How can a binder grip a surface that mixes oily side chains with charged ones and exposed backbone? It has to cover the nonpolar parts while giving partners to any polar groups it takes away from water. The target posing this problem is a bacterial four helix bundle protein, possibly one domain of a longer chain, and the binder is a nanobody. All structures here are models, and all changes in binding are estimates that no experiment has checked.

Target sequence: MKIKRFEDIIAWQKARELNINVFSIFAQHKNYGFRDQILRASLSIMNNIAEGFERQTNKEFIQFLYISKGSAAEVRSMLYLAKDFNYISENKFNELYDRVVEITKLISGFIKSL

Starting nanobody: QWQLVESGGGLVQAGGSLRLSCTASGFAVGDENMAWYRQTAGNEREWVAFITKGGDPYYAKSVKGRFTISRDNAKNTVYLQMNSLKPEDTAVYYCATKLFPYVIFAVDHWGQGTPVTVSS

Residues are numbered sequentially along each chain, not by an antibody scheme. At the start, the nanobody's third binding loop, CDR3, makes most of the contact, while Tyr58 in CDR2 rests against target Lys105 and Leu106. Each trial makes one mutation in the incumbent, the best nanobody so far, and is judged against it.

## Trial 1

Q: Binder Pro101, in CDR3, only grazes target Ile10. What comes of changing proline 101 to leucine?

A: Predicted binding is reduced, and the starting design remains the incumbent. The variant has no reliable modeled placement on the target. Proline's ring restricts the backbone, so its value may lie in shaping the loop more than in contact.

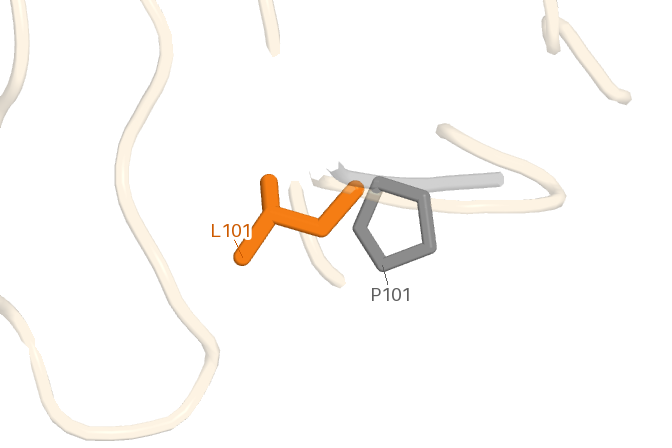
Proline 101 to leucine, with the old side chain gray and the new one orange; target residues, blue in close-ups, are too distant to appear here. Each close-up shows one of several predicted models, with close polar atoms joined by dashes; the discussion ignores those that don't recur across predictions.

## Trial 2

Q: Binder Tyr102 lies against target Leu106, Gly109, Phe110 and Ser113, and its backbone hydrogen-bonds to that of target Ile10. How does tyrosine 102 to tryptophan fare?

A: It underperforms badly in silico and is dropped. Its contacts are uncertain. A glycine such as target Gly109 leaves a shallow hollow on a helix, which may accept one ring more readily than tryptophan's fused pair.

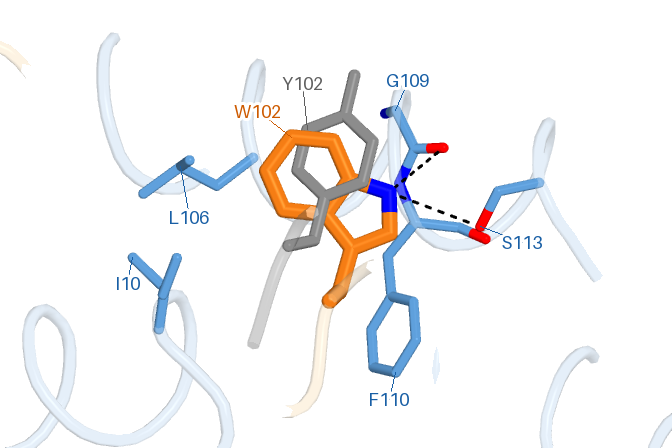
Tyrosine 102 to tryptophan, beside target Ile10, Leu106, Gly109, Phe110 and Ser113.

## Trial 3

Q: What about tyrosine 102 to serine, which puts a small polar group where the ring meets that target helix?

A: Predicted binding is greatly reduced, so tyrosine stays. No dependable bound arrangement emerges. Serine keeps a hydroxyl but is probably too short to cover target Leu106 and Phe110.

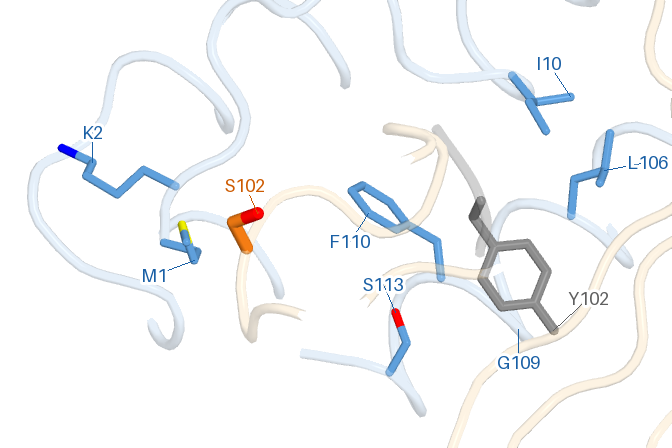
Tyrosine 102 to serine, overlaid on the incumbent's pose near target Ile10, Leu106, Phe110 and Ser113.

## Trial 4

Q: The binder's tyrosine spans the target helix from Leu106 to Ser113. What happens with tyrosine 102 to arginine, a long, positively charged residue?

A: The variant falls far behind the incumbent in silico and is set aside. Its position on the target is unresolved, but a charge would likely be costly to bury against this largely nonpolar patch.

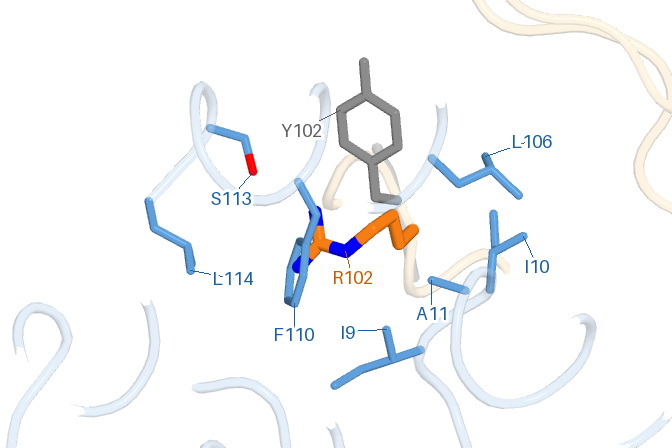
Tyrosine 102 to arginine, overlaid on the incumbent's pose among target Ile9, Ile10, Leu106 and Phe110.

## Trial 5

Q: Changing tyrosine 102 to histidine offers a different aromatic ring for the contact with target Gly109 and Phe110. What is the result?

A: Predicted binding is sharply reduced, and the incumbent stands. The model yields no trustworthy contacts. Histidine is smaller and more polar, which suggests that being aromatic is not enough here.

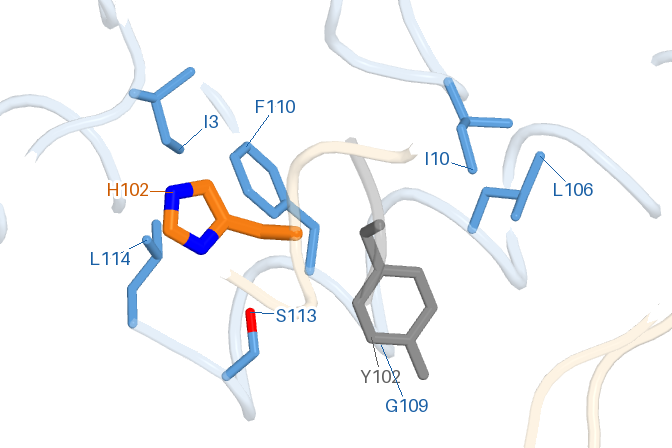
Tyrosine 102 to histidine, overlaid on the incumbent's pose by target Leu106, Gly109, Phe110 and Ser113.

## Trial 6

Q: The tyrosine's partners include the hydrophobic target residues Leu106 and Phe110. How does tyrosine 102 to isoleucine, a pure hydrocarbon side chain, compare?

A: It underperforms by a wide margin in silico and is not kept. The complex cannot be modeled with confidence. Isoleucine branches close to the backbone and presumably cannot reproduce a ring's flat face or reach.

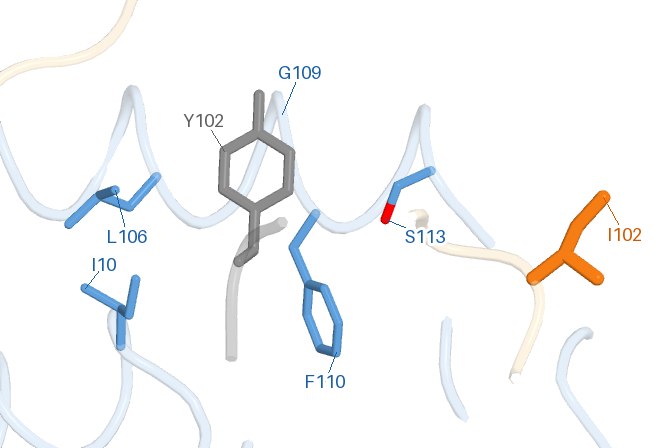
Tyrosine 102 to isoleucine, overlaid on the incumbent's pose with target Ile10, Leu106, Gly109 and Phe110.

## Trial 7

Q: What follows from tyrosine 102 to methionine, which replaces the ring over target Gly109 with a flexible nonpolar chain?

A: Predicted binding is again much reduced, and Tyr102 is retained. No convincing fit appears. Taken together, these replacements suggest that the patch favors tyrosine's particular size and flatness over hydrophobicity alone.

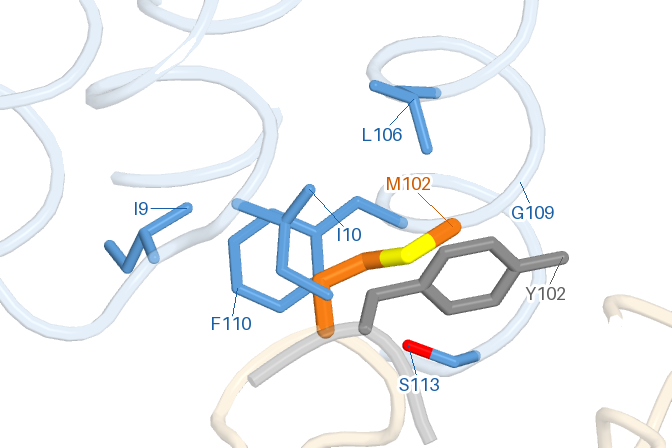
Tyrosine 102 to methionine, near target Ile9, Ile10, Leu106, Gly109 and Phe110.

## Trial 8

Q: Binder Phe100 sits against the beginning of the target chain, at Met1, Lys2 and Ile3. What does phenylalanine 100 to leucine do?

A: Predicted binding is improved, and this variant becomes the incumbent. Leu100 keeps only the contact with target Met1. Elsewhere, binder Phe50 now meets target Ile10, the backbone of binder Tyr59 hydrogen-bonds to target Lys14, and binder Lys61 touches target Glu17. Removing the bulky ring may let CDR2 and the framework settle closer to the target.

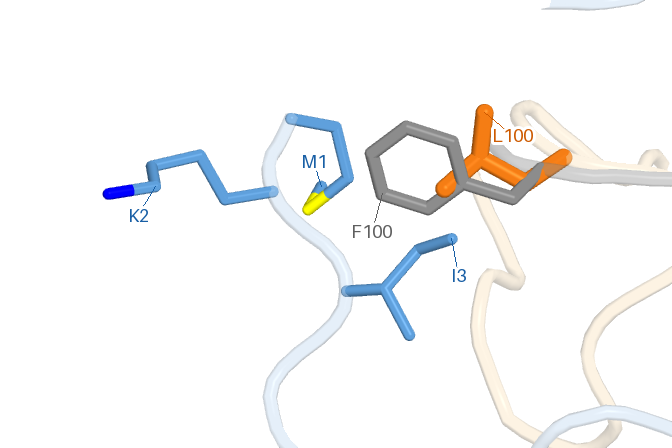
Phenylalanine 100 to leucine, beside target Met1, Lys2 and Ile3.

## Trial 9

Q: Binder Val103 nestles against target Ile3 and Asp8. How does the design respond to valine 103 to lysine?

A: It underperforms heavily in silico, so valine stays. Lysine could in principle pair with target Asp8, but no reliable structure supports that. Losing compact packing against target Ile3, between the loop's backbone hydrogen bonds, may outweigh any attraction.

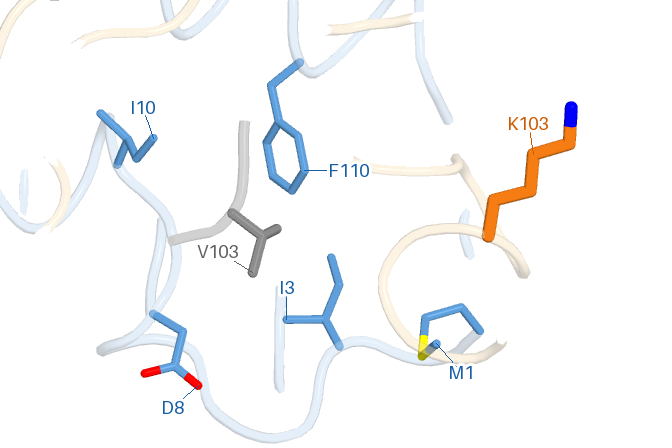
Valine 103 to lysine, overlaid on the incumbent's pose near target Ile3, Asp8 and Ile10.

## Trial 10

Q: With Leu100 in place, binder Tyr102 still covers target Leu106, Gly109, Phe110 and Ser113. What does tyrosine 102 to serine do in this setting?

A: Predicted binding is greatly reduced, as before, and the mutation is discarded. The placement is again uncertain. The contacts gained outside CDR3 apparently cannot make up for the missing ring.

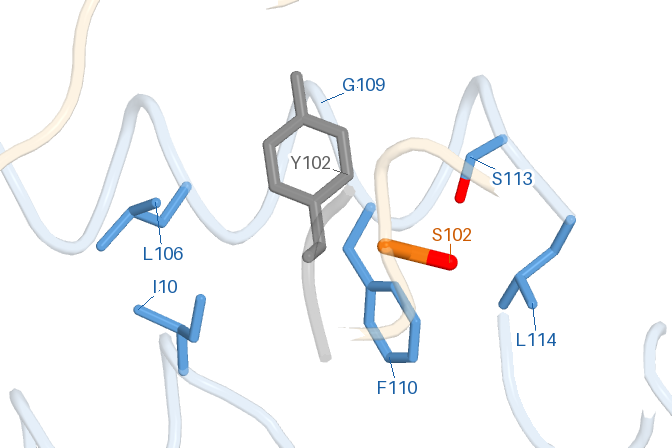
Tyrosine 102 to serine, overlaid on the Leu100 incumbent's pose by target Leu106, Gly109, Phe110 and Ser113.

## Trial 11

Q: Binder Pro101 still makes only glancing contact with target Ile10. How does proline 101 to valine turn out?

A: The variant strongly underperforms in silico, leaving the incumbent in place. No firm contacts can be assigned. Since both leucine and the smaller valine lose ground, proline's hold on the backbone is a likelier explanation than size.

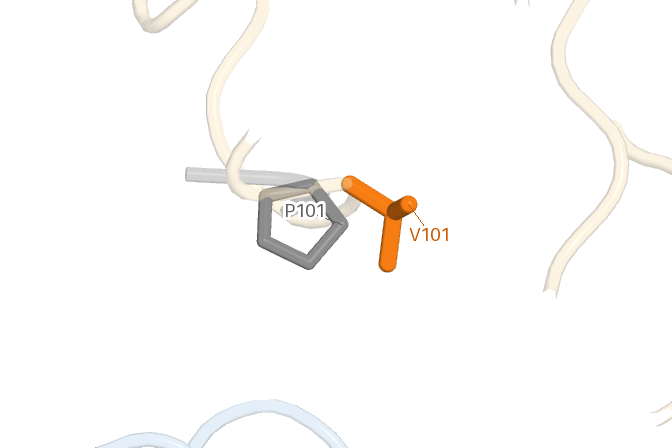
Proline 101 to valine, with no target residue near enough to draw.

## Trial 12

Q: Binder Leu99 leans on target Met1. What is the effect of leucine 99 to tryptophan?

A: Predicted binding is reduced substantially, and leucine is kept. The model settles on no credible complex. The large indole may crowd the end of the target chain or distort CDR3 itself.

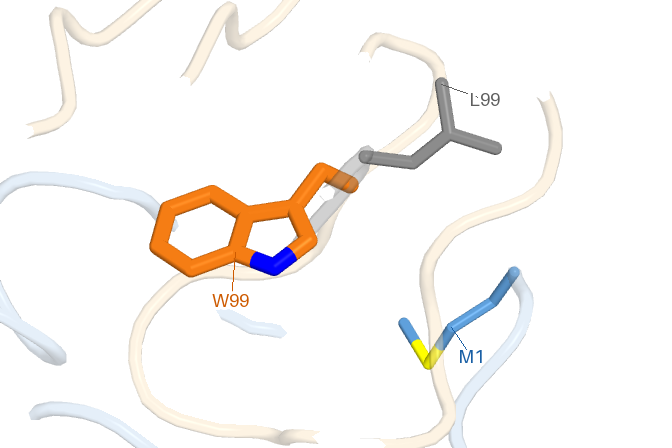
Leucine 99 to tryptophan, next to target Met1.

## Trial 13

Q: Binder Ile104 contacts target Ile10 and Gln13 and shares a backbone-to-backbone hydrogen bond with target Asp8. What comes of isoleucine 104 to phenylalanine?

A: It underperforms severely in silico and is not carried forward. Its bound geometry is uncertain. Isoleucine favors an extended backbone, so a larger ring could upset both the side-chain fit and the backbone pairing.

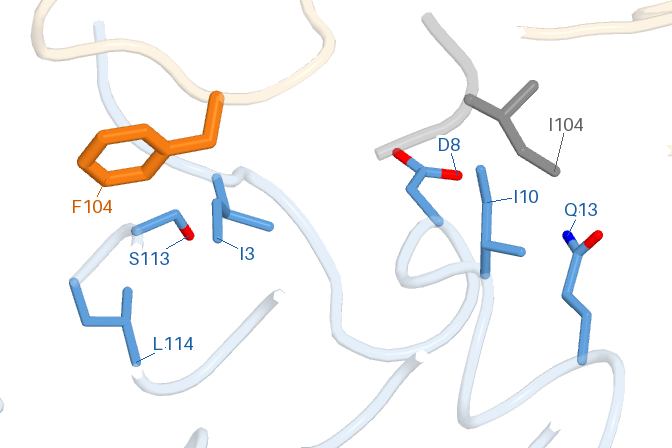
Isoleucine 104 to phenylalanine, overlaid on the incumbent's pose among target Ile3, Asp8, Ile10 and Gln13.

## Trial 14

Q: Binder Leu100 rests on target Met1. What happens with leucine 100 to asparagine, a polar residue of similar size?

A: Predicted binding is greatly improved, making this the new incumbent. Asn100 trades the packing on target Met1 for a hydrogen bond to target Ser113. An amide suits that hydroxyl, and the bond plausibly fastens the loop to the same helix that binder Tyr102 covers.

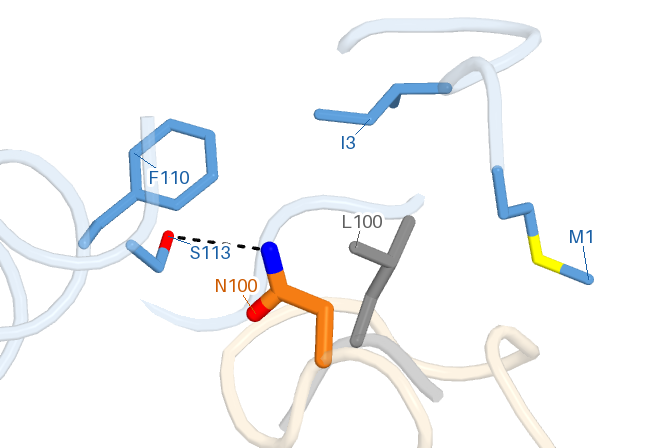
Leucine 100 to asparagine, with target Met1, Ile3, Phe110 and Ser113.

## Trial 15

Q: Binder Ala106 just brushes target Met1. How does alanine 106 to serine compare?

A: Predicted binding is essentially unchanged, and the incumbent keeps alanine. Serine makes the same faint contact, so its hydroxyl seems neither to find a target partner nor to get in the way.

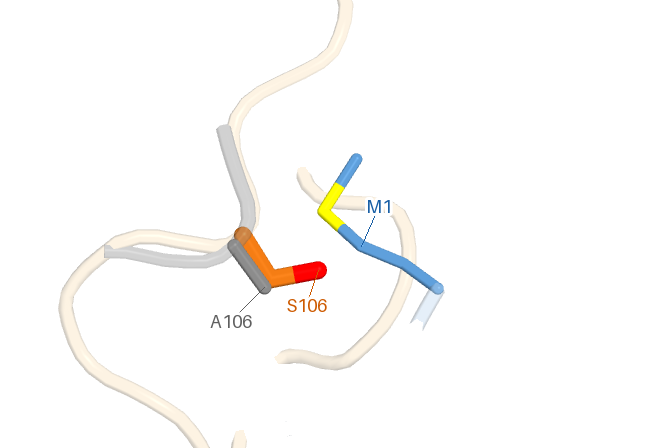
Alanine 106 to serine, beside target Met1.

## Trial 16

Q: Binder Val107 also touches target Met1 only lightly. What does valine 107 to isoleucine bring?

A: The variant underperforms in silico, so valine remains. Ile107 has no consistent contact with the target, although binder Ala106 now sits more firmly against target Met1. These small shifts do not clearly explain the loss.

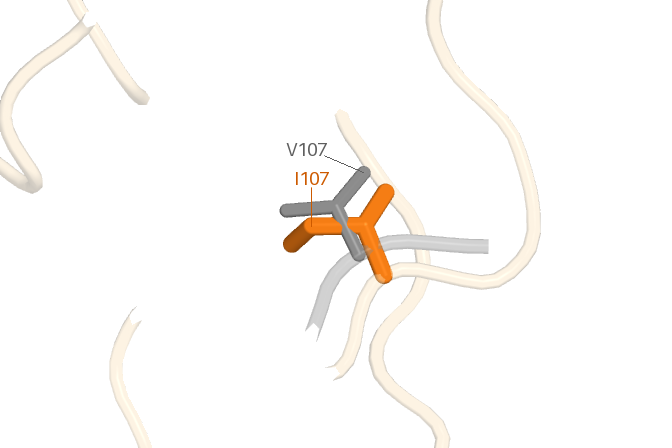
Valine 107 to isoleucine, with no target residue close enough to show.

## Trial 17

Q: Binder Phe105 lies against target Asp8. What is the outcome of phenylalanine 105 to threonine?

A: It outperforms the incumbent in silico and takes its place. Thr105 still packs against target Asp8, so the contacts alone do not account for the gain. A small polar residue may be a better neighbor for a carboxylate, and threonine's branching may favor an extended backbone.

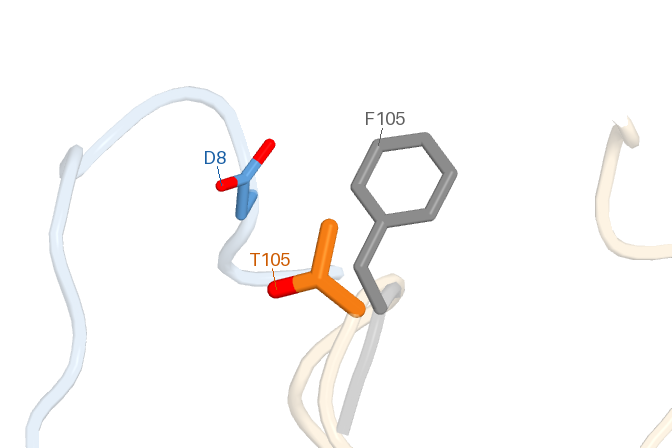
Phenylalanine 105 to threonine, next to target Asp8.

## The resulting design

The top-ranked variant carries phenylalanine 100 to asparagine, reached by way of leucine, and phenylalanine 105 to threonine. Its predicted binding is greatly improved over the start, and its interface is modeled with confidence.

Final nanobody: QWQLVESGGGLVQAGGSLRLSCTASGFAVGDENMAWYRQTAGNEREWVAFITKGGDPYYAKSVKGRFTISRDNAKNTVYLQMNSLKPEDTAVYYCATKLNPYVITAVDHWGQGTPVTVSS

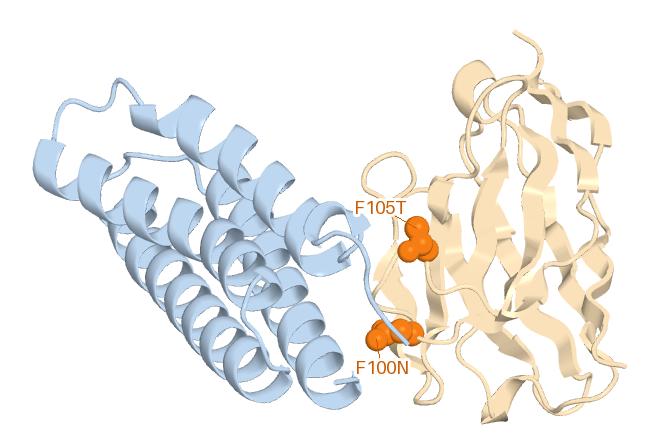
The final complex, with the target pale blue, the binder pale orange and side chains that differ from the start as orange spheres.

## What this target wants

The predictions favor a CDR3 that pairs backbone with backbone, binder Tyr102 with target Ile10 and binder Ile104 with target Asp8. They favor proline at 101, a tyrosine ring at 102 over target Leu106, Gly109 and Phe110, and compact branched hydrophobic residues at 103 and 104. On either side, modest polar residues do best: asparagine at 100 for target Ser113, and threonine at 105 beside target Asp8.

Other modeled contacts, not probed by mutation, surround this core. Binder Trp47, Phe50 and Tyr58 provide aromatic cover across target Ile10 and Leu106. Binder Tyr59 and Lys61 meet target Lys14 and Glu17, and binder Lys64 forms a salt bridge with target Glu102.

In the binder, the predictions argue against replacing Pro101 or Tyr102, placing lysine at 103, enlarging Val107, or putting bulky aromatics at 99, 100, 104 or 105. Position 106 accepts alanine or serine about equally.